A helical minibinder against a bacterial ATPase

A phenylalanine on one of the target's helices was the most distinctive residue of this site, its aromatic ring sitting among small helical residues and beside a set of largely hydrophobic strands. The target was a bacterial ATPase, or possibly one domain of it, and the binder was a three-helix protein of 92 residues.

Target sequence: MKLVVVGNEEECLGFSLAGVEGLVVEEESMFIERMQQLFNDKEVGVIAVADRYFSLFSDRFSGVVKQRAIPAVVFIPSMDGTHHQSSLKEYLASILGIQL

Starting binder sequence: SDDIVELYENIEEALDIIWVKNRRLLREIKRIRKKAEEDGDDEEAEEEAKKILKKIAKTGSKPKSVLKELVEALDKAKGPDFRELVEKALNR

Computed backbone of the complex, before any changes:
Amino acid sequence: MKLVVVGNEEECLGFSLAGVEGLVVEEESMFIERMQQLFNDKEVGVIAVADRYFSLFSDRFSGVVKQRAIPAVVFIPSMDGTHHQSSLKEYLASILGIQL
Amino acid sequence: SDDIVELYENIEEALDIIWVKNRRLLREIKRIRKKAEEDGDDEEAEEEAKKILKKIAKTGSKPKSVLKELVEALDKAKGPDFRELVEKALNR
């Protein structure tokens, strides 16, 4: 079962040097394509996504994750120091469409 | 340990360990390469960067092993109604 990081070149490089596979994305169309690839890969168990993509992920992929525990999608701080992540409870509820 | 939200929290924590340490070590590699360009000593800088790369690989090995165990536990904890399991855990 694989762990994959989705982010910019620096984010992916840091994880790939530690033996964690990375998929570099630079724009929204590429993000959507890469995430579709990952959801179709049955060996992928965890997707770690740079948190600047949280809104796009929620808009485009919430329906995909509602019925699936795997892959587990989690968000990591962007390398430029920006953070756009609510509490874990809030973001799990948002991704799965659960009202708190 | 069987709480599905707790499994996600532990996954996030293991990723943060890898993230924080690797980010710091990558900044150090960039500093070394920049100084080598200024001094023109590429061989010594490359050897030092290789040592840091080994540290990055070593730092990631234990958190990756923990991540594999957590994903396996999450896969076993998923039921026919994953959304309901998360909802129950969130409402505790």

All structures and effects described here came from computation, not from experiment.

At the start, the binder's first helix laid Ile18 and Trp19 against that ring, the target's Phe15, and Tyr8, Ile11 and Leu15 against the target's strands. Its second helix reached the target's Leu17, Val46 and Ile70, and its third covered the target's C-terminal end. Each mutant was made from the best design so far, called the parent. Replacements always refer to binder residues.

The first mutant changed Lys78 to Met and Phe82 to Tyr, and by the model's reckoning it was a weaker binder than the parent. Loop residue Lys78 had grazed the target's Ala69 and Ile70, while Phe82, on the third helix, had rested against the target's Arg68, Ala69 and Leu96. The mutant could not be placed reliably on the target, so there were no new contacts to explain the result.

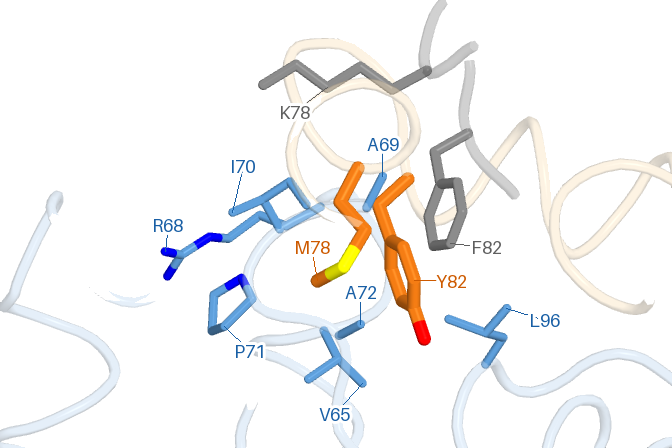
Phe82 to Tyr and Lys78 to Met, laid onto the parent's pose near the target's Arg68, Ala69 and Ile70, with old side chains gray, new ones orange and target residues blue. Each close-up shows one of several predicted models, with close polar atoms joined by dashes; the description keeps to bonds found in a majority of the models.

Introducing Trp19 to Arg, Asn22 to Gln, Lys30 to Leu and Lys78 to Leu was predicted to lower binding. Trp19 had spread across the target's Glu11, Phe15 and Pro77 through Met79, Asn22 had hydrogen-bonded to the backbone of its Gly14, and Lys30 had paired with its Glu10. No dependable pose emerged. Giving up both a broad aromatic surface and a salt bridge was a plausible cost.

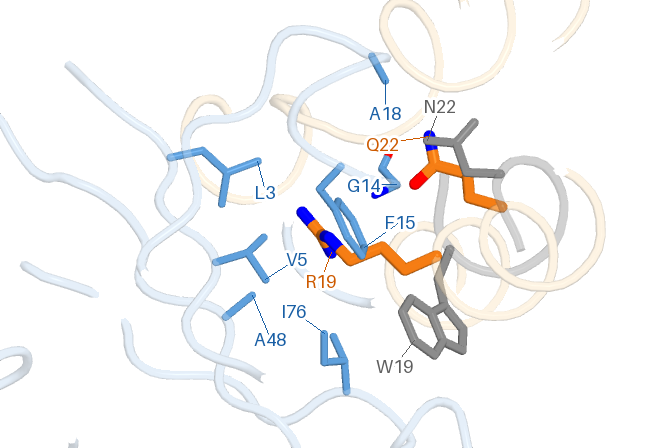
Trp19 to Arg and Asn22 to Gln, laid onto the parent's pose near the target's Gly14 and Phe15.

The mutant with Leu53 to Ala and Glu87 to Leu was expected to bind about as strongly as the parent, which was retained. Ala53 only brushed the target's Leu17, where leucine had made firmer contact, and Leu87 met the target's Ile98 as glutamate had. Either both positions were tolerant or the effects cancelled.

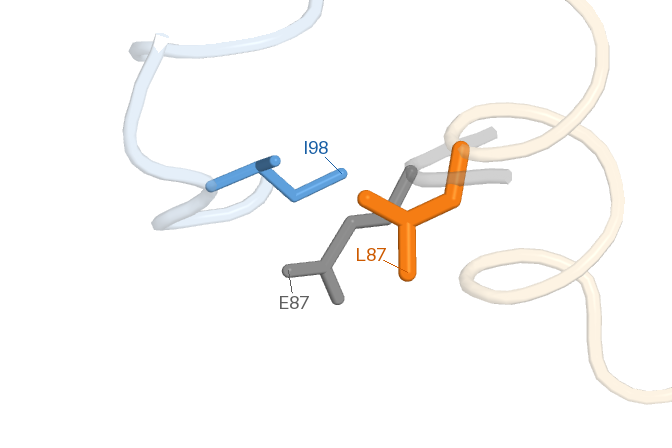
Glu87 to Leu beside the target's Ile98.

With Val5 to Phe, Asn22 to Pro, Leu53 to Phe and Leu90 to Phe, the binder was weaker by the model's reckoning. Val5 had skimmed the target's Leu88 and Leu92, Leu53 had met its Leu17, and Leu90 had lain against its Lys89, Ala93, Ile98 and Leu100. The new arrangement was uncertain. Proline could not offer Asn22's hydrogen bond and tends to disrupt helices, though the added rings might also have crowded the interface.

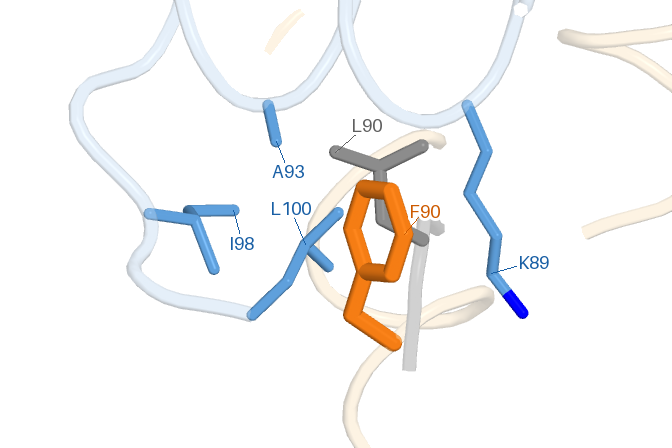
Leu90 to Phe near the target's Lys89, Ala93, Ile98 and Leu100.

Introducing Arg23 to Lys, Leu74 to Phe, Phe82 to Met and Arg83 to Tyr reduced predicted binding. Arg23 had touched the target's Met79, Leu74 its Ile70, and Arg83 had hydrogen-bonded to the backbone of its Leu96 and Gly97. Tyrosine lacks arginine's several hydrogen-bond donors, but without a trustworthy pose no single replacement could be blamed.

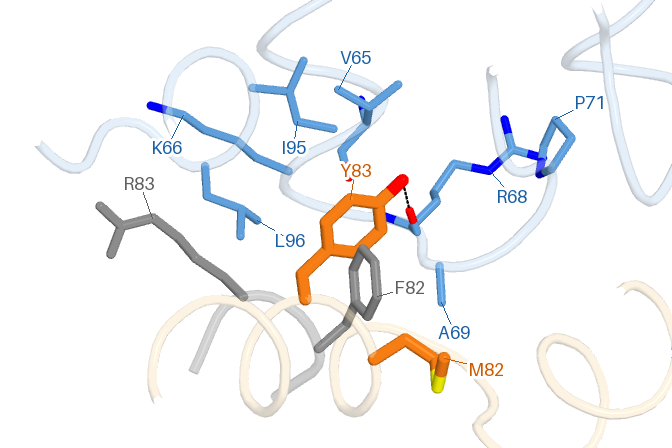
Arg83 to Tyr and Phe82 to Met near the target's Arg68, Ala69 and Leu96.

The mutant carrying Lys64 to Tyr, Asp75 to Tyr, Phe82 to Val and Arg83 to Gln was expected to bind less strongly. Lys64 had lightly touched the target's Ala18 through Val20, and Asp75 had leaned on its Ile70. The model could not settle on a complex. Shortening residues 82 and 83 may have withdrawn the third helix's support near the target's Leu96.

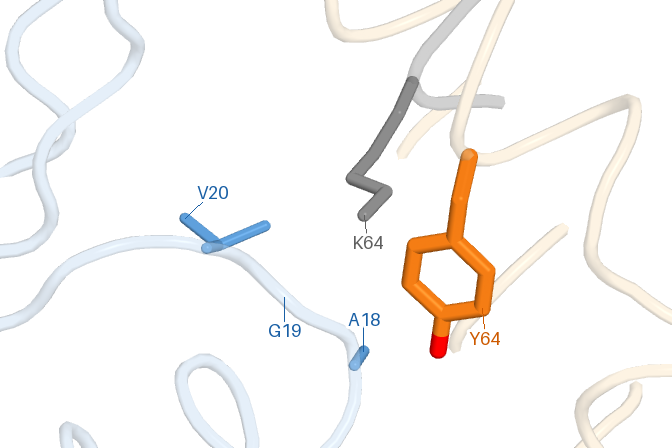
Lys64 to Tyr, laid onto the parent's pose near the target's Ala18, Gly19 and Val20.

Tyr8 to Met, Leu15 to Glu, Trp19 to Phe and Lys30 to Arg together gave a weaker binder by the model's reckoning. Tyr8 had bridged the target's Ala72, Val74, Leu88 and Leu92, and Leu15 had nestled among its Leu3, Ala48 and Val74. Although the pose was unresolved, glutamate was a natural suspect, because burying a charge among hydrocarbon side chains strips away its water without compensation.

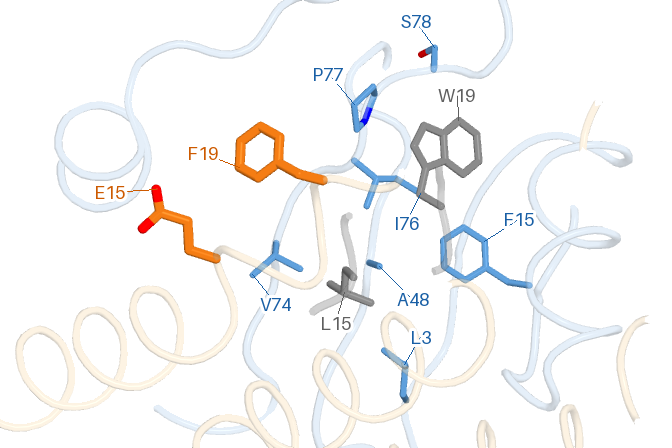
Trp19 to Phe and Leu15 to Glu, laid onto the parent's pose near the target's Leu3, Phe15 and Val74.

Introducing Leu53 to Val, Val71 to Trp, Lys78 to Phe and Phe82 to Tyr probably lowered predicted binding, though this outcome was less certain. Val71, on the second helix, had fitted against the target's Met1, Gly45 and Val46. Tryptophan may have been too large there, but no reliable placement was available to check.

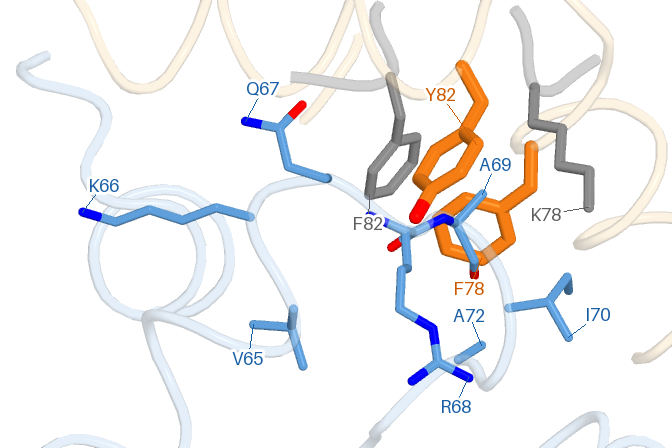
Phe82 to Tyr and Lys78 to Phe, laid onto the parent's pose near the target's Arg68, Ala69 and Ile70.

The mutant with Leu26 to Val, Leu53 to Lys, Val66 to Leu and Glu87 to Lys was expected to bind more strongly, and it became the parent. Val26 settled against the target's Leu13 and Gly14, which leucine had only grazed. Lys53 and Lys87 kept the contacts with the target's Leu17 and Ile98, presumably through their hydrocarbon stems, and residue 66 stayed clear of the target. Binder Arg27 took over the salt bridge to the target's Glu10 from Lys30, and Trp19 gained a hydrogen bond to the backbone of the target's Pro77. The first helix may have seated better, but the credit belonged to the set.

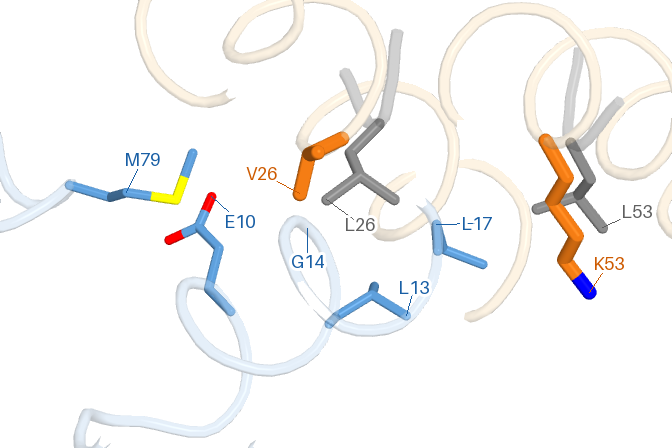
Leu26 to Val and Leu53 to Lys near the target's Leu13, Gly14 and Leu17.

Changing Val26 to Ile and Arg27 to Val made a weaker binder by the model's reckoning. Ile26 kept valine's contacts, but Val27 lost arginine's salt bridge to the target's Glu10 and its hydrogen bond to the backbone of the target's Met79. Those losses offered the simplest explanation, even though binder Lys30 resumed the salt bridge.

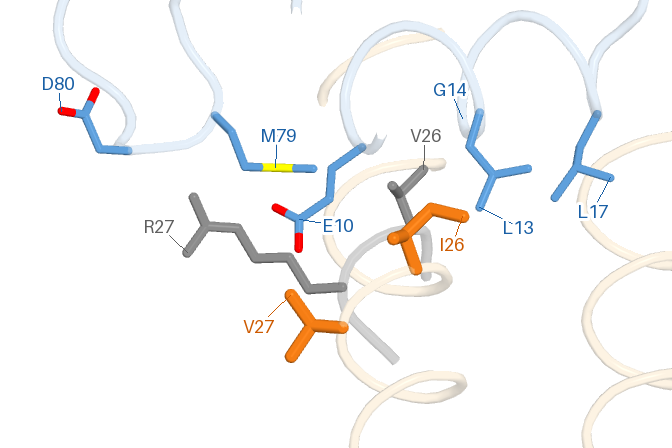
Val26 to Ile and Arg27 to Val near the target's Glu10, Leu13 and Met79.

Introducing Ala57 to Leu and Leu70 to Glu was predicted to lower binding sharply. Both sat on the second helix, Ala57 just reaching the target's Leu17 and Ala18, and Leu70 its Val46 and Ala72. No credible pose remained. Extra bulk in a tight space, or charge beside a nonpolar surface, could have been responsible.

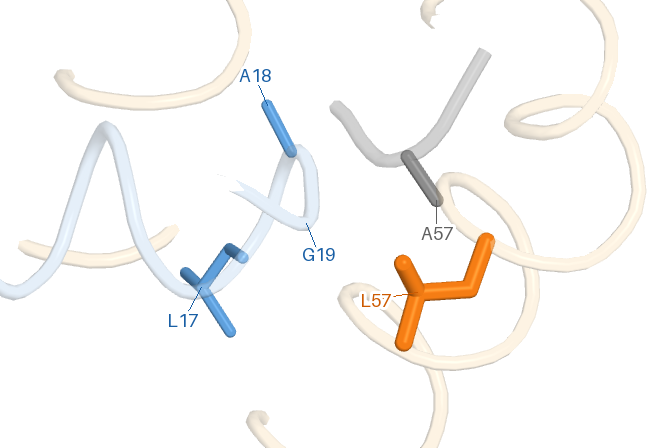
Ala57 to Leu, laid onto the parent's pose near the target's Leu17, Ala18 and Gly19.

The mutant with Tyr8 to Phe, Glu12 to Gln, Val26 to Leu and Ile56 to Ala was expected to bind less strongly. Residue 8 traded the target's Val74 for its Leu92, and Gln12 hydrogen-bonded to the backbone of its Phe75, which glutamate had merely brushed. Leu26 exchanged the target's Gly14 for its Glu10, and Ala56 no longer reached its Ala18. Looser contact along that target helix may have contributed.

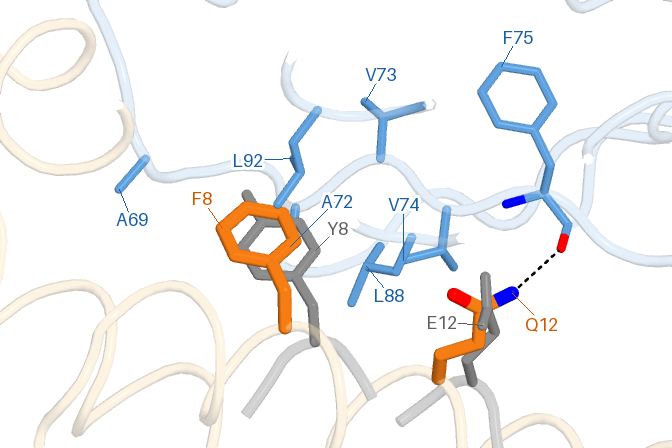
Tyr8 to Phe and Glu12 to Gln near the target's Val74, Phe75, Leu88 and Leu92.

Leu25 to Ala, Ser61 to Ala, Lys78 to Met and Phe82 to Tyr made a stronger binder by the model's reckoning, and this became the parent. Met78 reached the target's Ala69, where lysine had held no lasting contact, and Tyr82 kept the target's Ala69 and Leu96. Ala25 brushed the target's Leu17, while Ala61 stayed off the interface. Binder Asn22 regained its hydrogen bond to the target's Gly14, although Arg27 lost its salt bridge, which was therefore apparently dispensable. The same Met78 and Tyr82 had fared poorly in the first mutant, so their effect seemed to depend on the surrounding sequence.

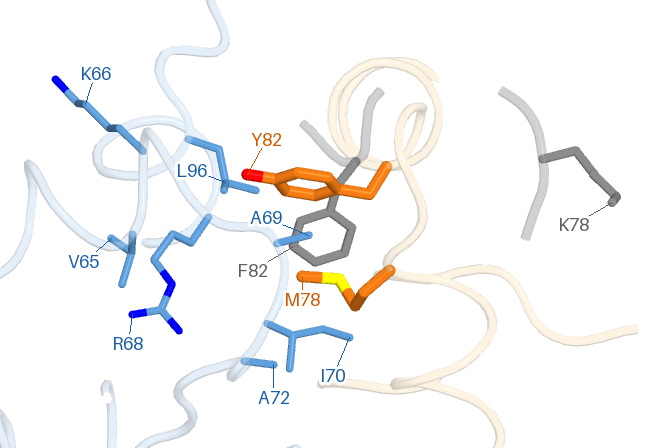
Phe82 to Tyr and Lys78 to Met near the target's Ala69 and Leu96, with the old binder laid onto the new pose.

Introducing Glu12 to Gln and Val71 to Leu greatly lowered predicted binding. Glu12 had lain against the target's Val74 and Leu88, whereas Gln12 gave these up for the hydrogen bond to the backbone of its Phe75. Leu71 touched the target's Leu3 and Val46 as valine had, but binder Leu15 lost the target's Leu3. The longer side chain may have pried nearby contacts apart.

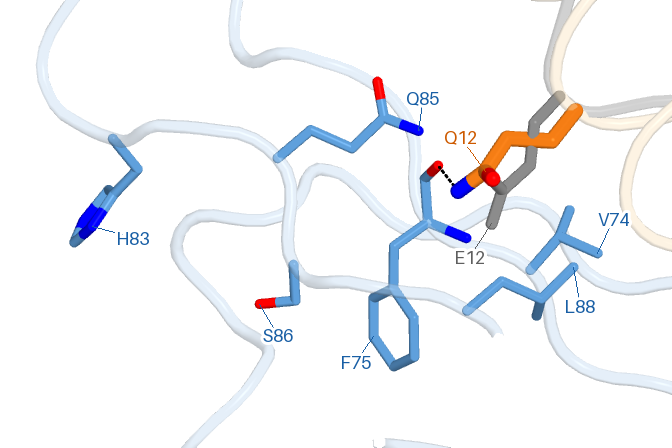
Glu12 to Gln near the target's Val74, Phe75 and Leu88.

The mutant with Asp75 to Lys and Val86 to Leu was expected to bind more strongly, and both replacements were carried forward. Lys75 stayed against the target's Met1, which now also met binder Val71 and formed a backbone hydrogen bond with binder Glu72. Leu86 kept the target's Leu92 and Leu96 but released its Ile98. A closer fit at the target's N-terminus was one possible reason, and leucine's greater helix preference another.

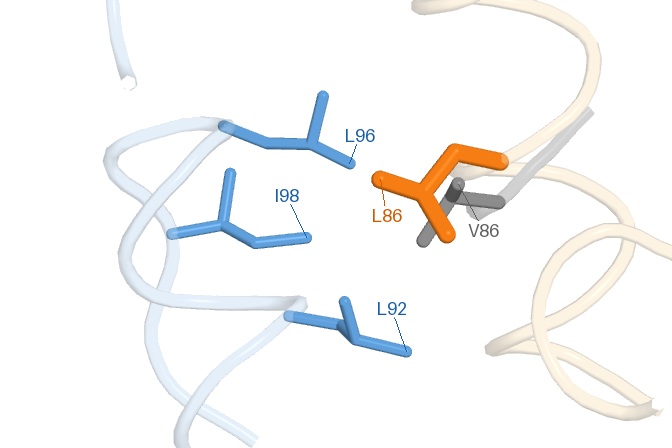
Val86 to Leu near the target's Leu92, Leu96 and Ile98.

With Glu12 to Lys, Asp41 to Glu, Lys64 to Ile and Met78 to Lys, the binder was far weaker by the model's reckoning. Residue 12 left the target's Leu88, residue 64 left its Gly19, and residue 78 left its Ala69 and Ile70. Loop residue 41 was out of contact throughout. These scattered losses could have added up.

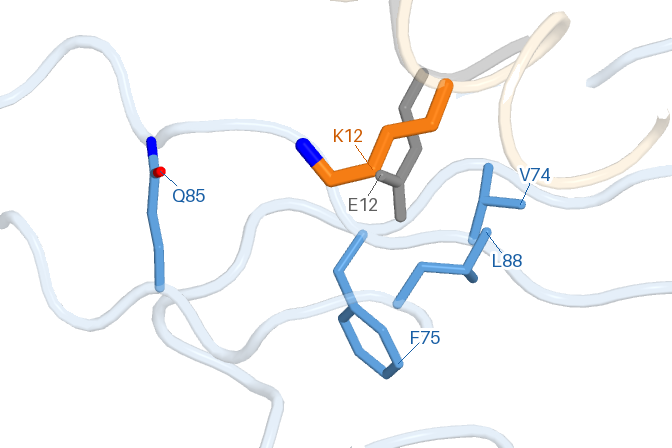
Glu12 to Lys near the target's Phe75 and Leu88.

Introducing Asp16 to Phe, Trp19 to Phe, Ala25 to Ile and Lys75 to Phe was predicted to lower binding. Phe16 pressed against the target's Pro77, Ile25 against its Leu17, and Phe75 added its Ile70. Binder Phe19 kept the target's Phe15 and Met79 and gained its Pro77 and Ser78, but lost its Glu11. The contacts did not explain the decline, and more hydrophobic contact was evidently no guarantee.

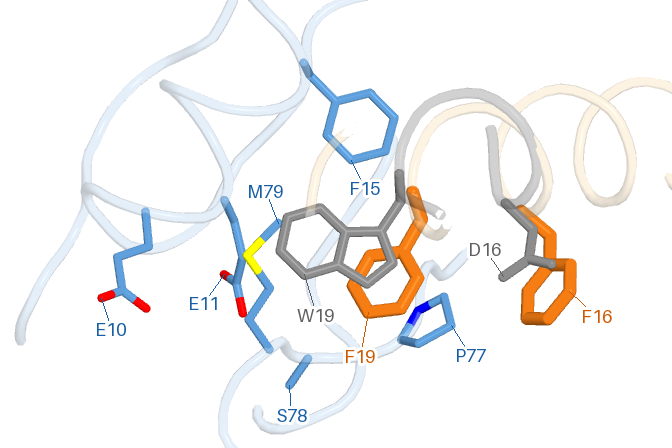
Trp19 to Phe and Asp16 to Phe near the target's Glu11, Phe15, Pro77 and Met79.

The mutant with Glu44 to Lys and Val71 to Leu was expected to bind much less strongly. Residue 44 never engaged the target. Leu71 lost the target's Met1, binder Glu72 lost its hydrogen bond there, and binder Leu15 again parted from the target's Leu3. This repetition suggested that position 71 had little room beyond valine, although the charge reversal could have acted indirectly.

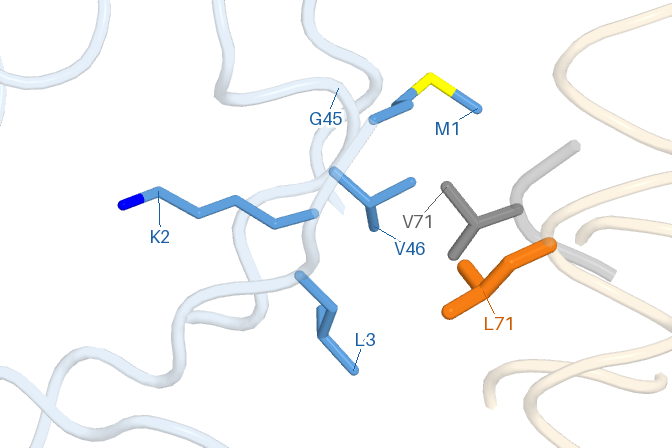
Val71 to Leu near the target's Met1, Leu3 and Val46.

Glu12 to Gln with Ala77 to Val gave a far weaker binder by the model's reckoning. Residue 77 made no lasting target contact in either form. Gln12 again abandoned the target's Leu88 for the backbone of its Phe75, while binder Glu72 and Arg83 lost hydrogen bonds to the target's Met1 and Leu96. Every mutant that replaced Glu12 fared worse, suggesting that glutamate suited this position, though it was never replaced alone.

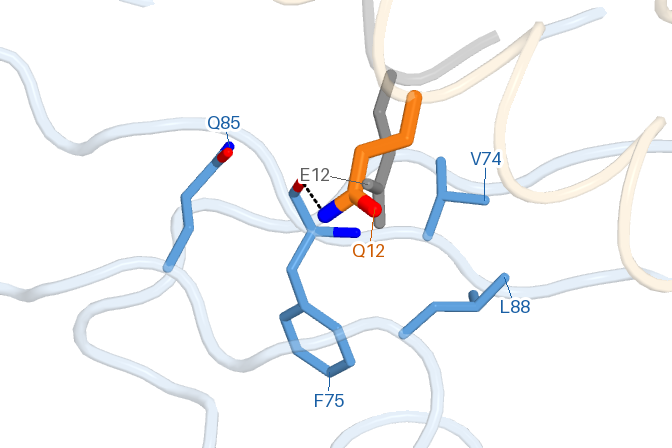
Glu12 to Gln near the target's Val74, Phe75 and Leu88.

The best design overall was the mutant that added Lys75 and Leu86. It also inherited Ala25, Val26, Lys53, Ala61, Leu66, Met78, Tyr82 and Lys87. Its modelled interface was confident, and it was predicted to bind far better than the starting design.

Final binder sequence: SDDIVELYENIEEALDIIWVKNRRAVREIKRIRKKAEEDGDDEEAEEEAKKIKKKIAKTGAKPKSLLKELVEALKKAMGPDYRELLKKALNR

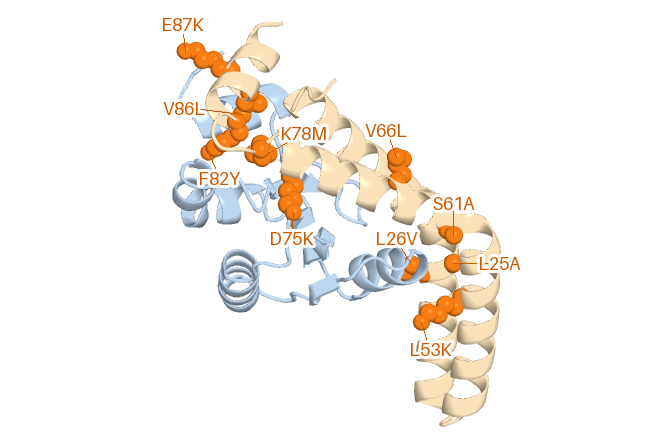
The whole final complex, with the target pale blue, the binder pale orange and side chains that differ from the start as orange spheres.

The predictions favored a hydrophobic stripe on the binder's first helix: Tyr8 and Ile11 over the target's Val74, and Leu15, Ile18 and Trp19 around its Phe15. Along that helix they favored glutamate at 12 beside the target's Leu88, asparagine at 22 for the backbone of its Gly14, compact valine at 26, and a basic residue near its Glu10. Elsewhere they favored valine at 71 with Glu72 and Lys75 near the target's Met1, Met78 and Tyr82 against its Ala69, and Arg83, Leu86 and Leu90 along its C-terminal helix. Positions 53 and 87 appeared tolerant.

Since replacements came in groups, the cautions were inferences. The predictions argued against charge at binder positions 15 and 70, proline at 22, extra bulk at 57 and 71, and trading Glu12 for a new hydrogen bond. Above all, they favored side chains that fitted the available space over added hydrophobic bulk.